# Nanobody variants against a bacterial treble clef zinc finger protein

The target is a treble clef zinc finger domain-containing protein from bacteria.

Target sequence: MSTPIEEMQQLARERGGLCLSDLYINSKSKLWWQCAKGHQWQATPFSVKIRKSWCPVCANNVPHGIEKMQSLAKVKGGKCISREYINSKTTLRWQCKNGHRFQATADSVVQGSWCPKCK

Starting nanobody, numbered sequentially rather than by an antibody scheme: EVQLVESGGGLVKPGGSLRLSCAASGFTVSSAVLSWFRQAPGKEREFVSAIRRSGNTYYADSVKGRFTISRDNAKNSLYLQMNSLRAEDTAVYYCAALILLGYSSESPGLGVWGQGTLVTVSS

Here is the predicted structure of the unmutated complex.
């Protein structure tokens, strides 16, 4: 049977990384983590195991290029009107299937936000 | 001054072996989790191997059975023995450490990286 710290270490390995800490206290006490690219951060076991979070540097550096944003909009029945994309915090222009136009960051649309007038 | 310095890189034929060294100064290697990473031209940096403070070792699937990580506390050094080298092992290899400044789960840590040593595996 694995101990809680061994469980966290195995979880990290399944993500391609490591849990660098040796002592588990509880699900709210931060541990040190390392991803496959070598980024190191602190996060709680709850955040990693239950909320399924991982490396925050890799999450912020995932390219959301303009083609990806256009594809995401098509899944929602609309389109991305903007032609320029810098990063996930870039405010982009979108159009829903009913023709409403709105602005939202790439990150917020990736997280599930969509047309405010249709809701 | 906290520092990691890699050495031992070079040109080797496929099937050959190299031993990389990583000398630590300003801290004791027994206080850190030590890792090797590598970055091939045009690719993202990737995990190779690690050794925890406990001595437990970990390897990427691509190197298991061919590479061996070890630590020498008396010489304050980390090593990577690389056997059965392949062309895809060509990369700059980096030594990295997370120095843990206590055993509490919220203890501060200090990350340190070396400058890298080039390993080229070519016919």
């Amino acid at each position: 049977m694995s101990t809680p710290i061994e469980e966290m270490q195995q979880l990290a390995r399944e993500r391609g990384g490591l849990c660098l800490s040796d002592l588990y206290i509880n699900s709210k006490s931060k541990l040190w983590w390392q991803c496959a690219k070598g980024h190191q951060w602190q996060a709680t076991p709850f955040s990693v195991k239950i909320r399924k979070s991982w490396c925050p540097v890799c999450a912020n550096n995932v390219p959301h290029g303009i083609e990806k944003m256009q594809s995401l909009a098509k899944v929602k029945g609309g389109k991305c009107i903007s032609r320029e994309y810098i990063n996930s915090k870039t405010t982009l222009r979108w159009q829903c299937k009913n023709g409403h136009r709105f602005q939202a960051t790439a990150d917020s649309v990736v997280q599930g936000s969509w047309c405010p007038k249709c809701k | 001054e906290v520092q990691l310095v890699e050495s031992g890189g070079g040109l080797v034929k496929p099937g050959g072996s190299l031993r990389l060294s990583c000398a630590a100064s300003g801290f004791t290697v027994s206080s850190a989790v030590l890792s090797w990473f590598r970055q091939a031209p045009g690719k993202e940096r990737e995990f190779v191997s690690a050794i925890r403070r406990s001595g437990n070792t970990y390897y990427a699937d691509s190197v298991k059975g061919r590479f061996t990580i070890s630590r020498d506390n008396a010489k304050n050094s980390l090593y990577l023995q690389m056997n059965s080298l392949r062309a895809e092992d060509t990369a700059v290899y980096y030594c990295a450490a997370l120095i843990l400044l206590g055993y509490s789960s919220e203890s501060p840590g200090l990350g340190v990286w070396g400058q890298g040593t080039l390993v080229t595996v070519s016919s």

All structures and binding outcomes described here are computed predictions, and none has been measured experimentally.

## 1. Y103S and S105P

The first mutant carries two CDR3 swaps. Y103 only grazes target D22 and L23, while S105 rests against target I25. Together, the swaps are predicted to strengthen binding, and both are kept.

S103 stays peripheral, but P105 contacts target L23, I25 and L31. Binder E106 gains packing against target S29 and hydrogen bonds with target K30 and Q42. Proline may stiffen the loop while covering a hydrophobic patch, although this mutant does not separate the two swaps.

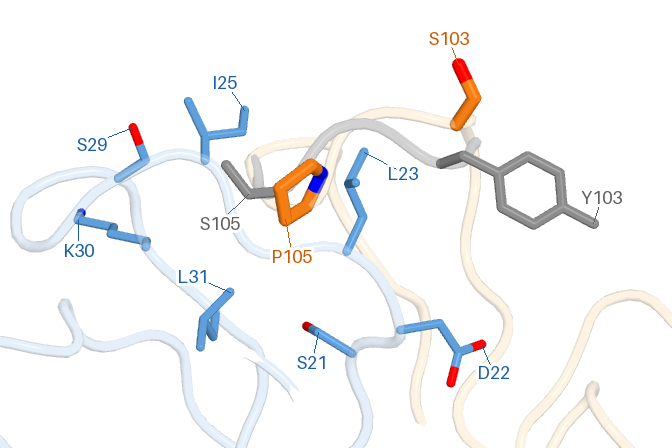
Y103S and S105P near target L23, I25 and L31, with old side chains gray, new ones orange and target residues blue. The close-ups each come from a single predicted structure, whose polar contacts are dashed; the description keeps to bonds found in a majority of the models.

## 2. R52K and L98P

R52 in CDR2 touches target Q9, hydrogen-bonds to the target C19 backbone and forms a salt bridge with target D22. L98 in CDR3 sits against target L20, W32 and Q40. Swapping both is predicted to weaken binding greatly.

K52 keeps similar polar contacts, but P98 loses target W32, the nanobody shifts, and P105 leaves its hydrophobic patch. Proline at 98 may distort CDR3, though lysine could also contribute.

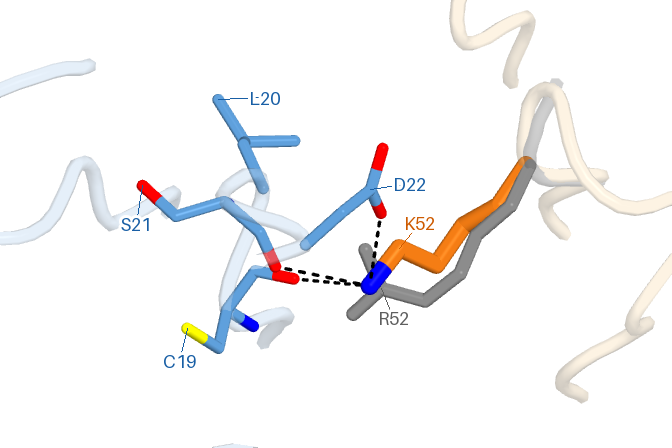
R52K near target C19, S21 and D22, with the old binder overlaid on the new pose.

## 3. G109Y

G109 in CDR3 makes marginal contact with target W32. With tyrosine here, predicted binding is far weaker.

The mutant cannot be placed reliably on the target, so its contacts are unknown. The loop may need glycine's flexibility or lack room for a ring.

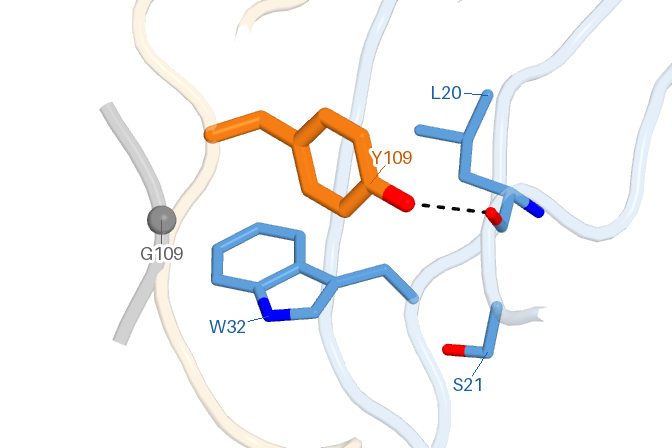
G109Y beside target L20, S21 and W32.

## 4. S103R

S103 in CDR3 just brushes target L23. Arginine leaves predicted binding essentially unchanged, and serine stays.

R103 is equally peripheral, which suggests that this side chain contributes little. A backbone hydrogen bond from binder E106 to target Q42 disappears without evident cost.

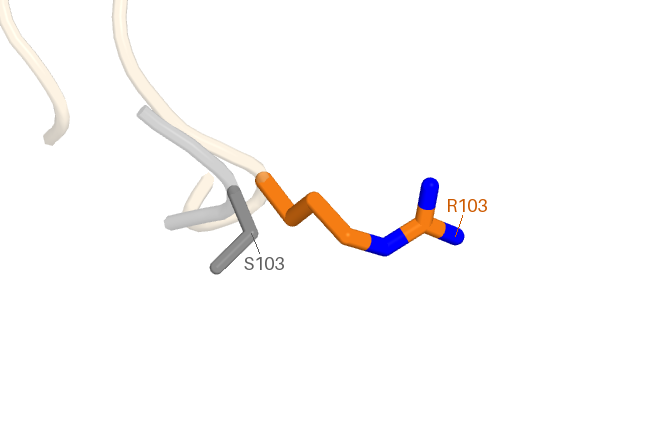
S103R, with the old binder overlaid on the new pose and no target residue near enough to draw.

## 5. R53Y and L98V

R53 in CDR2 forms a salt bridge with target D22, and binder L98 contacts target L20, W32 and Q40. This pair of swaps is predicted to weaken binding sharply.

No dependable binding arrangement emerges. Removing a charge pair while shortening a hydrophobic side chain plausibly costs the nanobody two supports at once.

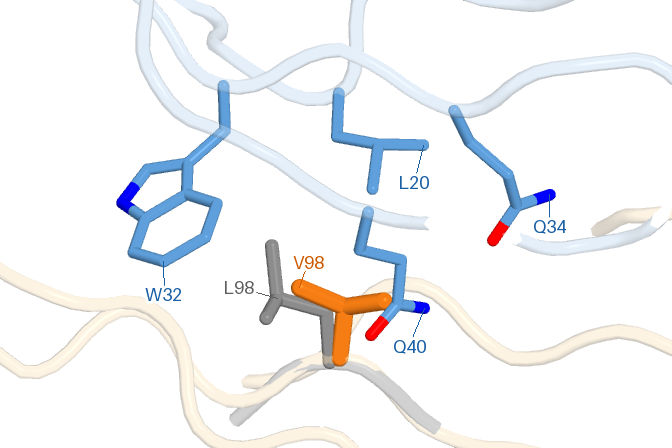
L98V near target L20, W32, Q34 and Q40, with the mutant overlaid on the earlier pose.

## 6. P105V

In the best design so far, P105 covers target L23, I25 and L31. Valine is predicted to weaken binding, so proline remains.

V105 retains target L23 and I25 but misses L31, and binder E106 loses its backbone hydrogen bond to target Q42. Since valine is also hydrophobic, proline's advantage probably lies in its ring shape or backbone restraint.

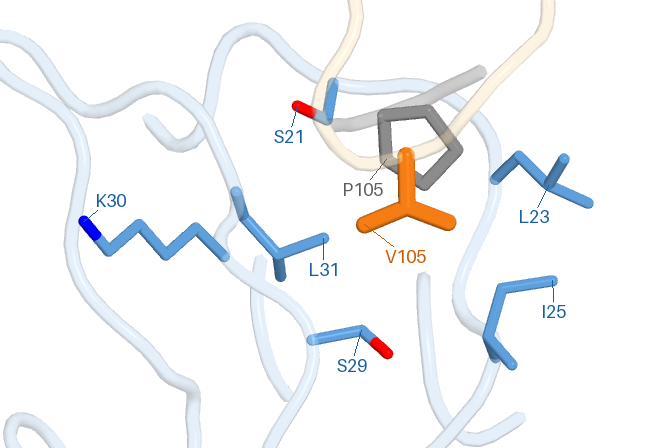
P105V near target L23, I25 and L31.

## 7. L98V

Here L98, which meets target L20, W32 and Q40, is the only residue swapped. Predicted binding weakens, though less severely than when R53Y accompanies the swap.

V98 no longer reaches target W32, probably because it is shorter. Contacts of binder F47 with target L18 and of binder S107 with target Q42 also disappear. The comparison with mutant 5 suggests that R53Y carries its own cost.

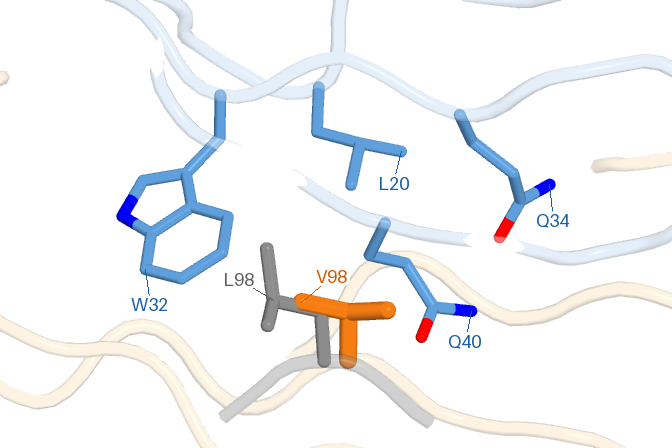
L98V among target L20, W32, Q34 and Q40.

## 8. L100F

L100 in CDR3 leans on target W32. Phenylalanine is predicted to strengthen binding and joins the best design so far.

F100 keeps that contact and extends to target L20 and S21, so the broad aromatic ring likely covers this surface more fully. Elsewhere, the binder Y59 backbone gains a hydrogen bond to target R13, while binder E106 loses one to target K30.

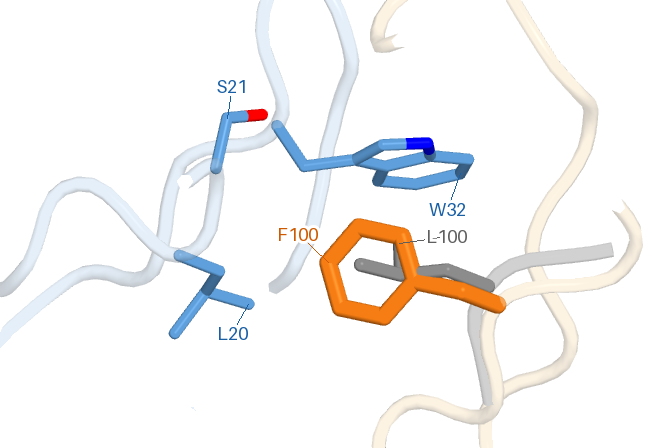
L100F beside target L20, S21 and W32.

## 9. L98N and F100R

Binder L98 and F100 both contact target L20 and W32, and they also reach target Q40 and S21, respectively. Much weaker binding is predicted for the double swap.

N98 hydrogen-bonds to target Q40 but loses W32, while R100 keeps only target W32. Binder S107 also loses its hydrogen bond to target Q42. Polar side chains appear to be poor partners for this largely hydrophobic surface, although their separate costs are unresolved.

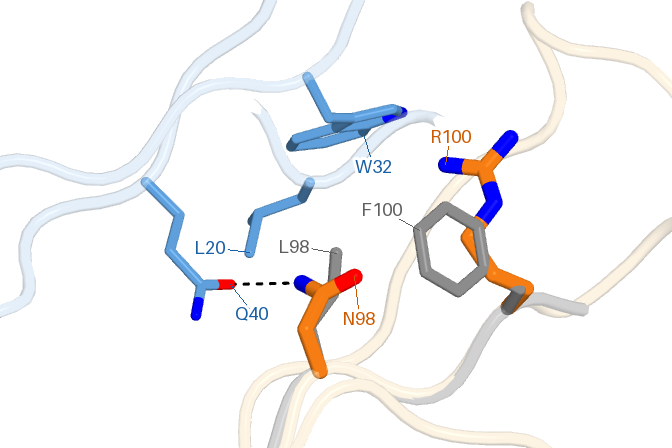
L98N and F100R near target L20, W32 and Q40, with the old binder overlaid on the new pose.

## 10. R52L

Binder R52 now hydrogen-bonds to the target backbone at C19 and S21, touches target Q9 and pairs with target D22. Leucine is predicted to strengthen binding and is carried forward.

L52 only skims target Q9 and C19. Binder Y58 gains contact with target Q9, and binder E106 regains its hydrogen bond to target K30, although binder K64 approaches the like-charged target R13. The contacts do not clearly explain the gain. Arginine's polar interactions may not repay the cost of immobilizing it and stripping away its water.

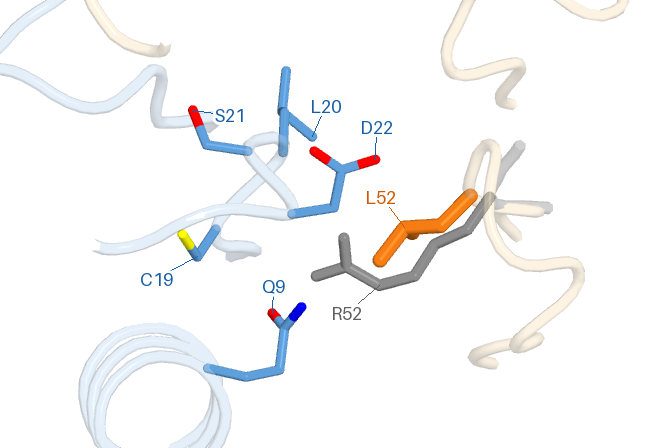
R52L near target Q9, C19, S21 and D22.

## 11. L98T

Threonine replaces L98, which still lies against target L20, W32 and Q40. The swap is predicted to weaken binding.

T98 adds a hydrogen bond to target Q40 but loses W32. Among other changes, binder S35 loses its hydrogen bond to target Q34, and binder R53 gains one to the target L20 backbone. The new bonds apparently cannot replace leucine's hydrophobic reach.

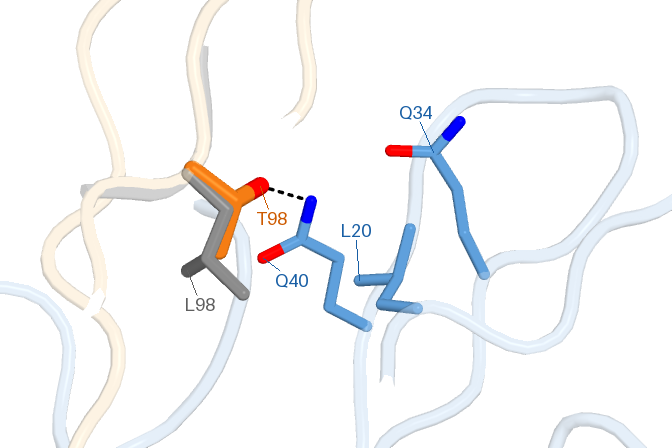
L98T near target L20, Q34 and Q40, with the old binder overlaid on the new pose.

## 12. V33Y and L52Y

V33 in CDR1 contacts target L20, while binder L52 lightly touches target Q9 and C19. With tyrosine at both positions, predicted binding weakens greatly.

Y33 contacts target L18 and L20 and hydrogen-bonds to target Q34, and Y52 engages target C19 and L20. However, binder S35 loses its bond to target Q34, and binder F47 and Y58 lose packing against target A36 and Q9, respectively. One or both rings may crowd out established interactions.

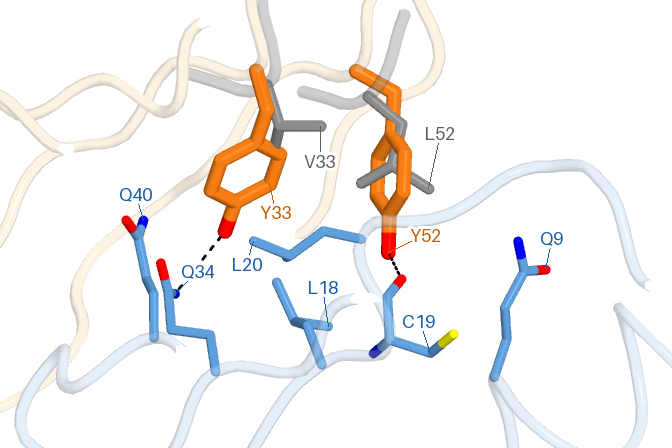
V33Y and L52Y near target L18, C19, L20 and Q34.

## 13. V33I

This swap adds one carbon to V33, which rests on target L20. Weaker binding is predicted, and valine is retained.

I33 still touches target L20, but binder F100 no longer does. Space around that leucine seems limited, so even modest extra bulk may displace a neighbor.

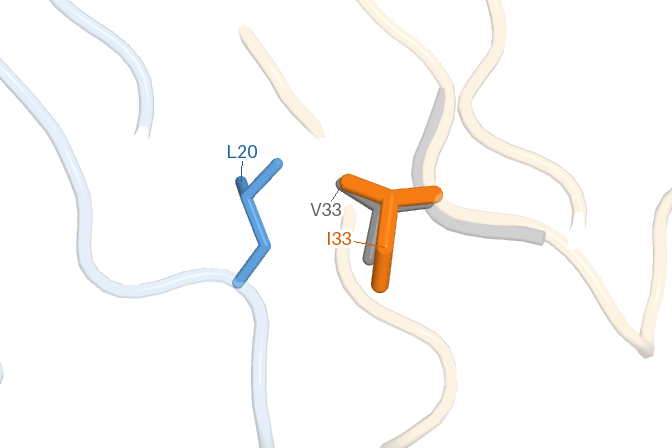
V33I beside target L20.

## 14. Y58F

Y58 in CDR2 lies across target Q9, R13 and L18. Removing its hydroxyl makes little difference to predicted binding, and the best design so far keeps tyrosine.

F58 preserves these contacts, suggesting that the ring does the work. Binder K64 is no longer close to target R13, with no evident benefit.

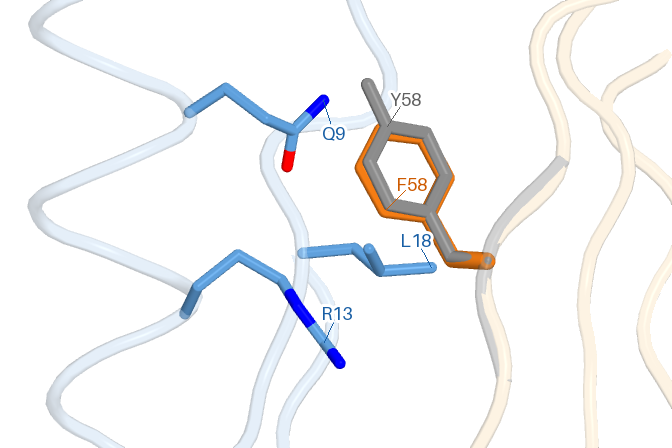
Y58F near target Q9, R13 and L18, with the old binder overlaid on the new pose.

## 15. Y58L

Leucine replaces the same Y58 ring that spans target Q9, R13 and L18. This swap is predicted to weaken binding substantially.

L58 keeps target R13 and L18 but loses Q9. That contact alone may not explain so large an effect, but the tolerance of phenylalanine points to a need for a flat aromatic face.

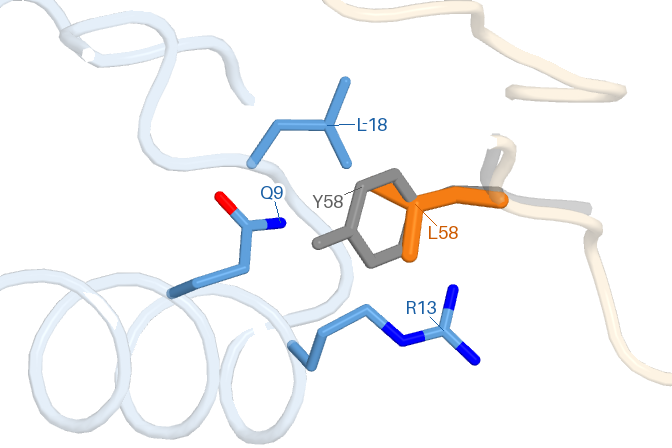
Y58L near target Q9, R13 and L18.

## Final design and target preferences

The best design overall is mutant 10, which carries R52L, L100F, Y103S and S105P. It is predicted to bind far more strongly than the starting nanobody, and its interface is modelled with confidence.

Final sequence: EVQLVESGGGLVKPGGSLRLSCAASGFTVSSAVLSWFRQAPGKEREFVSAILRSGNTYYADSVKGRFTISRDNAKNSLYLQMNSLRAEDTAVYYCAALIFLGSSPESPGLGVWGQGTLVTVSS

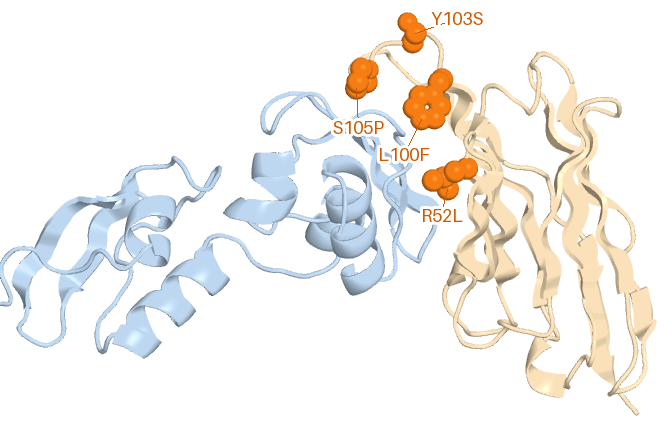
The final complex, with the target pale blue, the binder pale orange and side chains that differ from the start as orange spheres.

The predictions favor hydrophobic coverage of target L20 and W32, using leucine at binder position 98, phenylalanine at 100 and a compact valine at 33. They also favor proline at 105 against target L23 and I25, an aromatic ring at 58 against target Q9, R13 and L18, and probably arginine at 53 opposite target D22. Leucine is preferred to arginine at 52, while 103 accepts serine or arginine. Binder framework residues F37, E44, R45, F47 and W113 engage the target around A36 to G38, but no swap tests them.

The predictions argue against shorter or polar residues at binder position 98, extra bulk at 33, loss of the ring at 58, and tyrosine in place of G109. Added hydrogen bonds do not appear to compensate for disturbed packing around target L20 and W32.